# Mutating a minibinder against a Psychrobacter DpnD/PcfM-like protein

The target is a DpnD/PcfM-like C-terminal domain-containing protein from Psychrobacter.

Target sequence: MAPKAKRYKVEVTEVLSTIVEVMASTEEEAIKKVKKAYRQEQIVLSDEHYVQTEFELNTDKDNSNH

Starting binder: QEQTQKTKMKATKAGDGKVLVNIETQITTITEFTVPVELLNKAGAGAGAAAARAELQLVLRLLQEELRPQLRQQRQQRQKRRKKKKKKKQ

A model of the two together, with the target as the first chain:
Amino acid sequence: MAPKAKRYKVEVTEVLSTIVEVMASTEEEAIKKVKKAYRQEQIVLSDEHYVQTEFELNTDKDNSNH
Amino acid sequence: QEQTQKTKMKATKAGDGKVLVNIETQITTITEFTVPVELLNKAGAGAGAAAARAELQLVLRLLQEELRPQLRQQRQQRQKRRKKKKKKKQ
């Protein structure tokens, strides 16, 4: 029998965050302005906004612990 | 490779007609990682829950060693590309 390798599905999540200031009379208005600017790539998150990386293994529910 | 992106925005009033908006982006990539079975056996092969835990710990350790430097390089590459783009603005 040939040796086997076992494959794992891995979820890799990168988290980036930044804070922007806008002129707006309400929080709803501010979010709408920022969403538009974000979609238009006027606001771009990059390595300087890096927060963390998470790994999660998506093996089957092999939770046999009772 | 499957990749999804999720963006959240949270606003906080800052006074004087100003609002602070926190933008958080999560980029999730689903990938495969393979480990030779003989490494798994050396790490604690056996029956039961203890063997499963040892397997998980080994795989996570290998993942962090293999993938963290690559992800850091990818972030730095994105930053370099953006600086180049801005420089050609005018």
């Amino acid at each position: 029998m040939a040796p086997k390798a076992k494959r794992y599905k891995v979820e890799v999540t990168e988290v980036l965050s930044t804070i922007v200031e806008v002129m707006a009379s309400t929080e709803e208005e501010a979010i709408k302005k920022v969403k538009k600017a974000y979609r238009q790539e006027q606001i771009v998150l990059s390595d300087e906004h890096y927060v963390q990386t998470e790994f999660e293994l998506n093996t089957d529910k092999d939770n046999s612990n009772h | 490779q499957e990749q999804t992106q999720k963006t959240k925005m949270k606003a906080t009033k800052a006074g004087d007609g100003k609002v602070l908006v926190n933008i958080e982006t999560q980029i999730t990539t689903i990938t495969e990682f393979t480990v030779p079975v003989e490494l798994l056996n050396k790490a604690g092969a056996g029956a039961g829950a203890a063997a499963a835990r040892a397997e998980l710990q080994l795989v996570l350790r290998l993942l962090q060693e293999e993938l963290r430097p690559q992800l850091r390089q990818q972030r730095q590459q994105r930053q370099k590309r953006r600086k180049k783009k801005k420089k050609k603005k005018q």

All structures and effects on binding described here are computed estimates, not measurements.

1. With I23T, T29S, T31H and L63A, the binder is predicted to bind more tightly, and this mutant becomes the working design. All three mutations in the binder's second strand preserve backbone hydrogen bonds to the target. H31 adds contact with target V12, and A63, in the second helix, still reaches target V10. T23 gives up isoleucine's contacts with target V20, V34, Y38, I43 and L45, among others, so the gain is hard to explain or assign to one mutation.

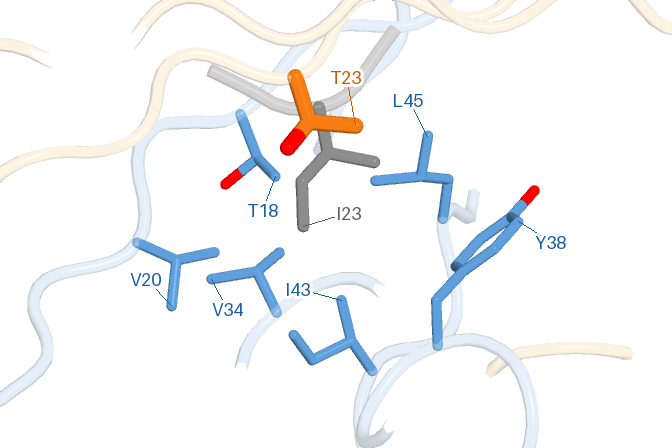
I23T near target V20, V34, Y38, I43 and L45, with the old side chain gray, the new one orange and target residues blue. These views use one predicted model apiece and draw its polar contacts as dashes; some don't hold up in repeat predictions, and the text doesn't count them.

2. For M9P, F33L, L67H and Q79E, predicted affinity falls sharply. P9 loses target V34, L33 loses target V10, and H67 only grazes target F55, although E79 gains a hydrogen bond to target S46. Thinner hydrophobic packing may be responsible, as may proline, which lacks the backbone NH used in strand pairing.

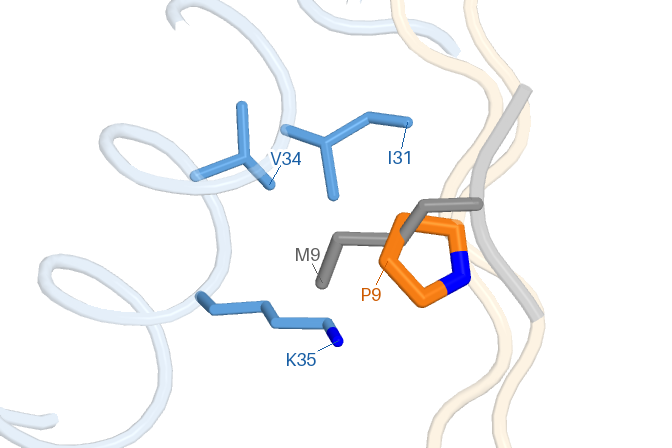
M9P beside target I31, V34 and K35.

3. Given V21I, E32D, L40F and V59F, the mutant is expected to fall short of the working design. Yet I21 adds target I31, D32 adds a salt bridge to target K9, F59 adds target L57, and F40 keeps leucine's partners. These contacts do not explain the decline, though the larger side chains may crowd the interface.

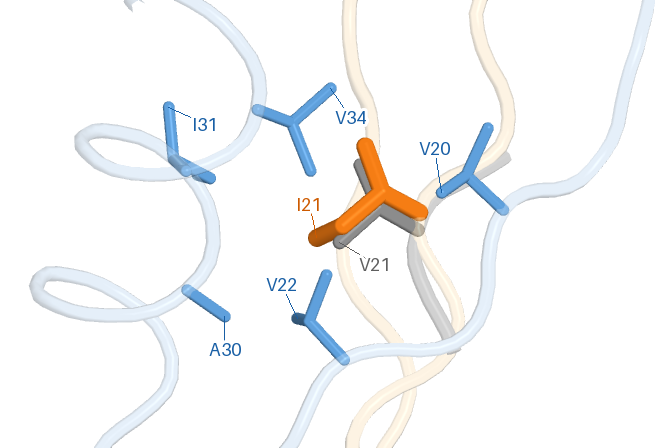
V21I beside target A30, I31 and V34.

4. With T25V alone, modelled binding is tighter, and the mutation joins the working design. This strand position keeps its backbone bond to target L16 and now nestles against target Y38 and L45. The threonine had lost its hydrogen bond to Y38 in the first mutant, so replacing its hydroxyl with a methyl probably suits this hydrophobic patch.

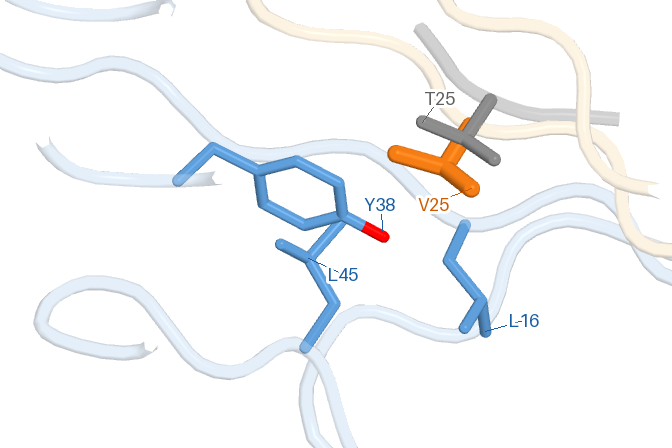
T25V with target L16, Y38 and L45.

5. The L20R, T28I, S29T and F33V mutant maintains its predicted affinity, and the working design is unchanged. Along the second strand, R20 gains a salt bridge to target E21, while I28 loses a hydrogen bond to target T13. T29 keeps its backbone pairing, and V33 still touches target V10. The mutations may be individually mild or may offset one another.

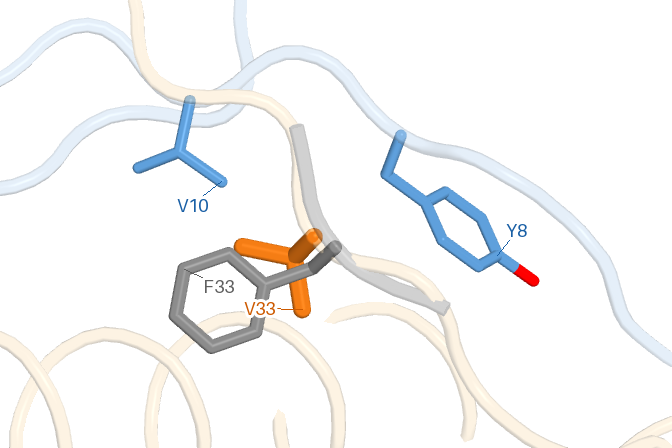
F33V beside target Y8 and V10.

6. Given L71N, the binder is expected to bind far more weakly. In the second helix, L71 rests against target E14, whereas asparagine only brushes target V12, E14 and T53. Binder R68 also loses target F55, and binder R72 and Q76 lose their interactions with target D47. Leucine's nonpolar bulk probably helps seat this stretch of helix.

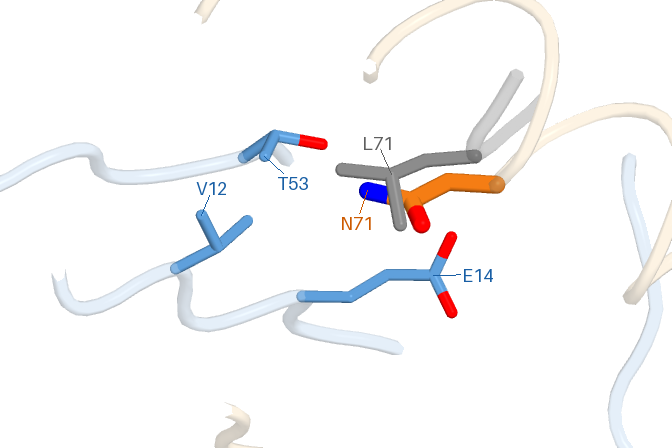
L71N near target V12, E14 and T53.

7. With T34V, the binder is predicted to bind much as before, and the mutation is not kept. Both side chains merely skim target A5, K6 and R7. The substitution that helps at position 25 presumably finds no hydrophobic patch to cover here.

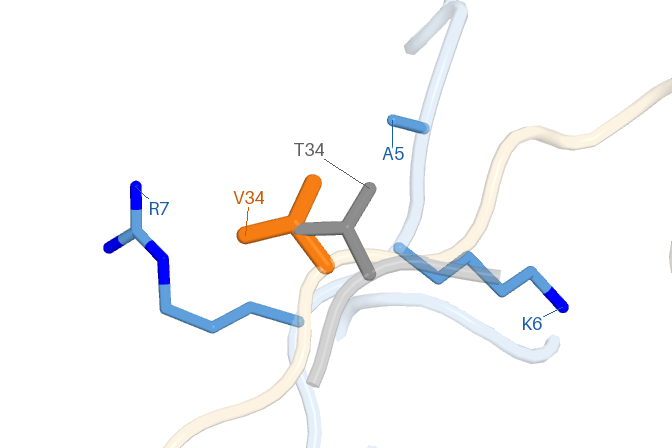
T34V near target A5, K6 and R7.

8. For K18L, computed affinity holds steady, so lysine stays. Leucine retains contact with target M23 but loses target E21, suggesting that this end of the second strand does not need a positive charge.

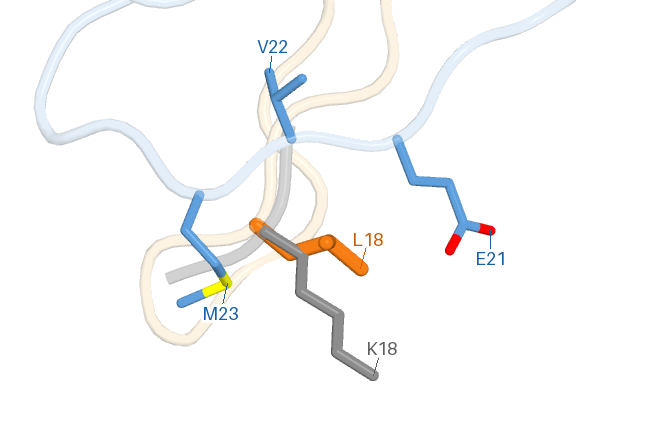
K18L beside target E21, V22 and M23.

9. Given L60K, A63P, R72I and R82M, the mutant is expected to fall far below the working design. All four helix positions lose stable contact with the target: L60 with F55, E56 and L57, A63 with V10, R72 with D47, and R82 with V44. A proline within the helix and a charge on its hydrophobic face could each dislodge it.

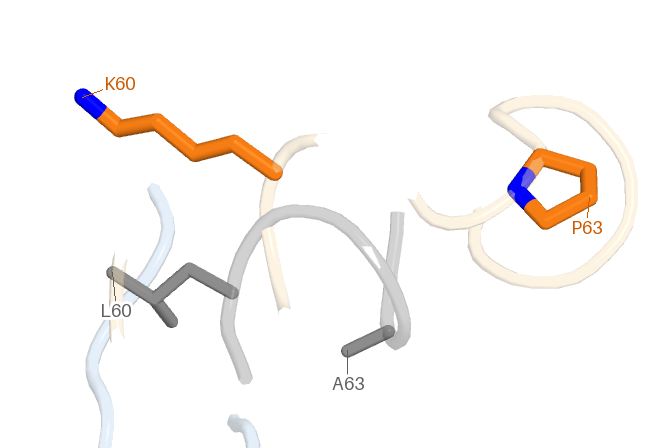
L60K and A63P, with the old binder laid onto the new pose and no target residue close enough to draw.

10. With L20K, V21A, H31A and R68D, predicted binding is much looser. K20 and D68 keep their predecessors' partners, but A21 loses target A30 and A31 loses target V12. Both alanines retain their backbone bonds, which suggests that strand pairing needs support from side-chain packing, although neither mutation is isolated.

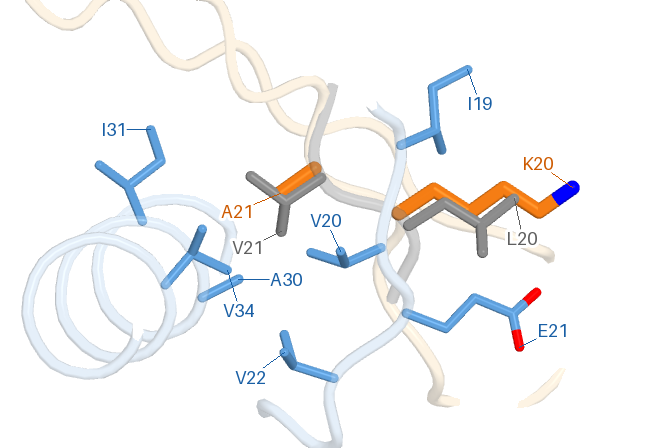
V21A and L20K near target I19, E21, A30 and V34.

11. The E55H mutant's modelled affinity is about the same, and glutamate is retained. In the second helix, E55 forms a salt bridge with target K6 and a hydrogen bond with target Y8, while histidine scarcely reaches Y8. Those bonds apparently contribute little, perhaps because water competes for them.

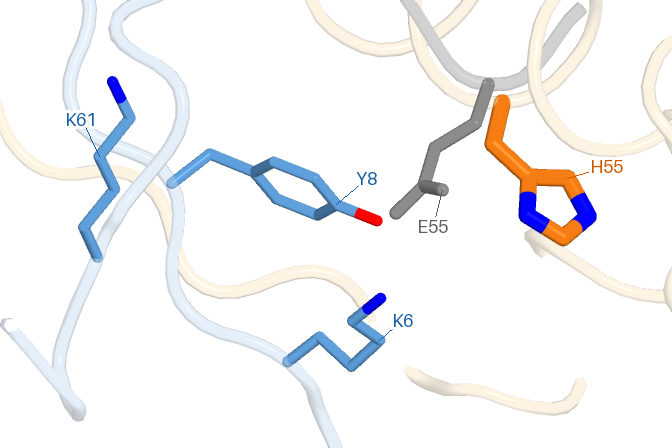
E55H near target K6, Y8 and K61.

12. Given H31Q, V59F, Q64K and L71N, the mutant is expected to trail the working design by a wide margin. Q31, K64 and N71 still meet target V12, F55 and E14, respectively, while F59 trades target Y8 for V10 and L57. The contacts reveal little, but L71N is costly on its own and could account for the drop.

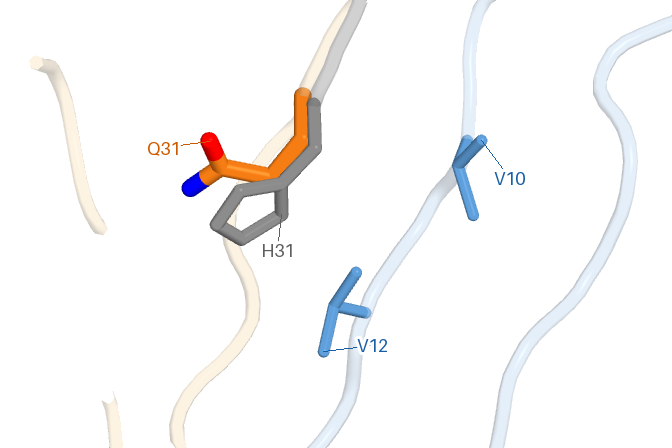
H31Q beside target V10 and V12.

13. With V21A, I27L, L67G and Q76H, the binder is predicted to hold the target far less tightly. A21 again loses target A30, G67 leaves target F55, and H76 hardly meets target D47, while L27 preserves its backbone bond. Lost packing and glycine's tendency to destabilize helices are both plausible causes.

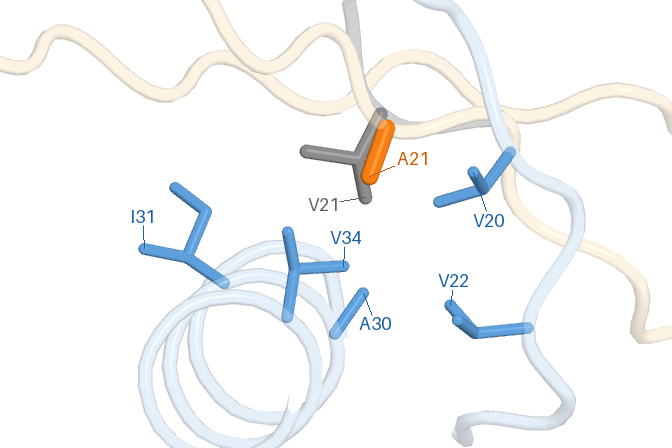
V21A beside target A30, I31 and V34.

14. For E32S, L40V, L56D and R72F, computed affinity decreases steeply. S32 and F72 give up salt bridges to target R7 and D47. V40 still touches target K6 and Y8, and D56 remains against target L57. Placing a charged aspartate against that leucine may be costly, though the mutations cannot be separated.

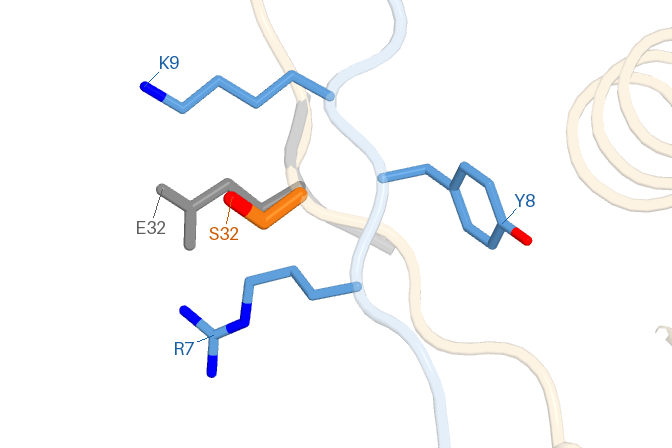
E32S near target R7, Y8 and K9.

15. Given K13E, I30L, L71A and R75H, the mutant is expected to bind far less well. E13 brings a like charge close to target E27, and A71 largely withdraws from target E14. H75 replaces salt bridges to target E14 and D47 with a hydrogen bond to D47, while L30 adds contact with target E11. Poorer charge matching probably compounds the loss of L71.

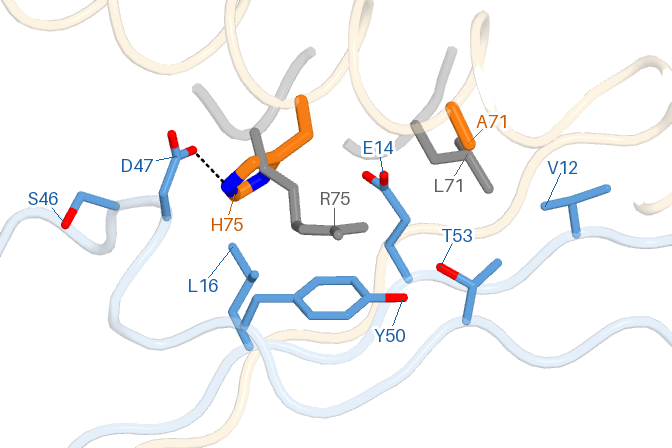
R75H and L71A near target E14, L16, D47 and Y50.

16. With R72Y, predicted binding matches the working design, which keeps arginine. Tyrosine lies against target D47 without the salt bridge, and binder Q76 gains a hydrogen bond to D47. Losing this bridge is therefore unlikely, by itself, to explain the earlier declines.

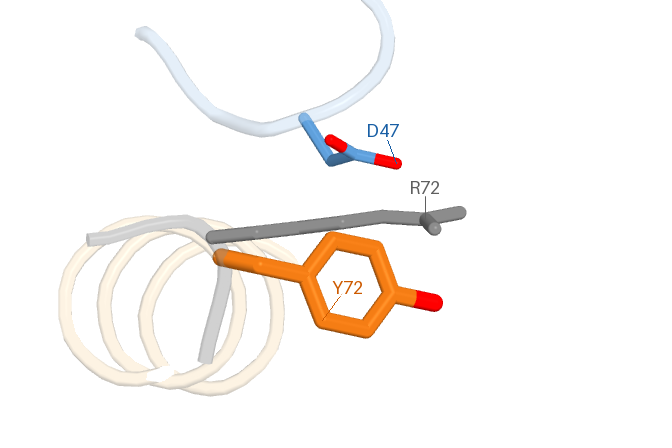
R72Y beside target D47.

17. The E24N mutant's predicted affinity is maintained, and the mutation is not adopted. Glutamate on the second strand leans on target V15, whereas asparagine only glances off target V15, L16 and S17. Neither the charge nor that contact seems essential.

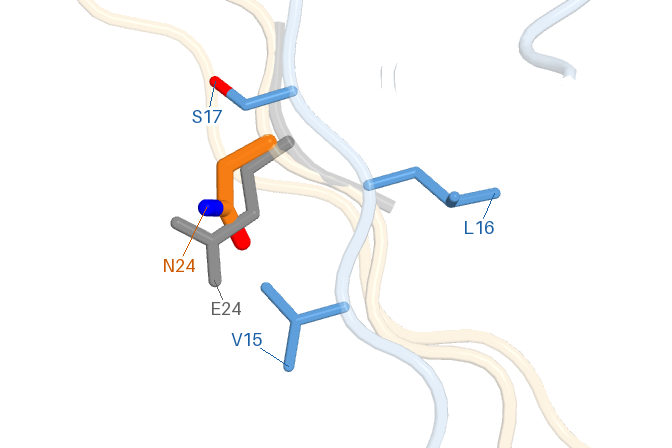
E24N near target V15, L16 and S17.

18. Given E24D, the mutant is expected to equal the working design, so E24 remains. The shorter acid exchanges contact with target V15 for a hydrogen bond to target S17. This position appears to accept several polar side chains.

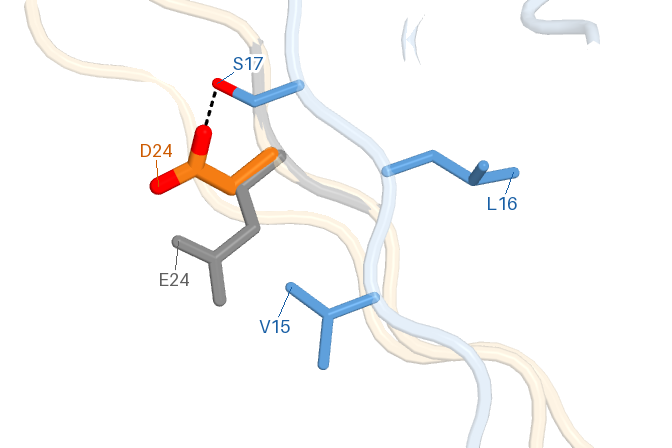
E24D near target V15, L16 and S17.

19. With E32Q, modelled binding is essentially unchanged, and the mutation is set aside. Glutamine keeps contact with target K9 but loses the salt bridge to target R7. That bridge seems dispensable, so its loss is a weak explanation for mutant 14.

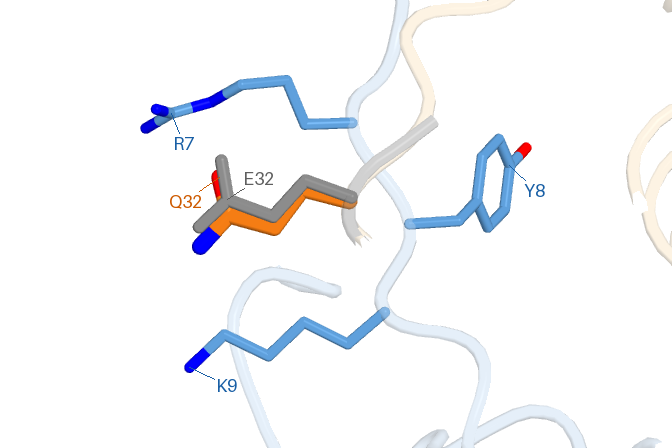
E32Q near target R7, Y8 and K9.

The best design is mutant 4, carrying I23T, T25V, T29S, T31H and L63A. It is predicted to bind far better than the starting binder, with a confidently modelled interface.

Final binder: QEQTQKTKMKATKAGDGKVLVNTEVQITSIHEFTVPVELLNKAGAGAGAAAARAELQLVLRLAQEELRPQLRQQRQQRQKRRKKKKKKKQ

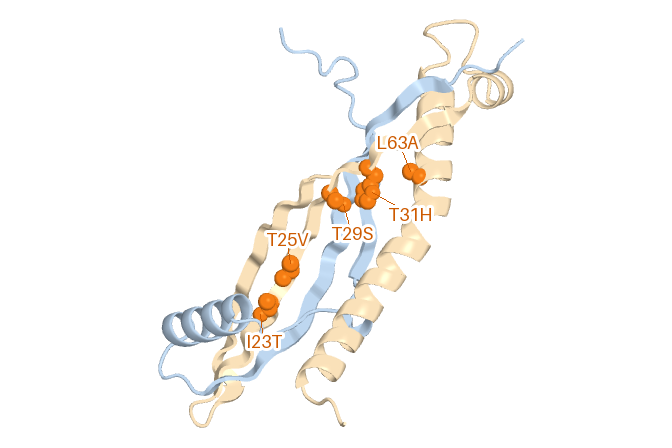
The final complex, with the target pale blue, the binder pale orange and side chains that differ from the start shown as orange spheres.

The predictions favor a long binder strand paired backbone to backbone with the target, supported by well-fitted hydrophobic side chains. The clearest preferences, from single mutations, are valine over threonine at binder position 25, against target Y38 and L45, and leucine over asparagine at 71, against target E14.

Combined mutations give less certain support for binder M9 and V21 against the target helix around V34, and for binder L56, L60 and L67 against target F55 and L57. They also suggest keeping positive charges at binder positions 13 and 75, facing target E27 and the acidic pair E14 and D47. Binder positions 18, 24, 32, 34, 55 and 72 tolerate the single substitutions tried, even where a salt bridge disappears.

The predictions argue against shrinking the hydrophobic anchors or making them polar, against proline or glycine within the contacting strands and helix, and against acidic residues beside the target's own. Enlarging side chains merely to add contacts brings no predicted benefit in itself.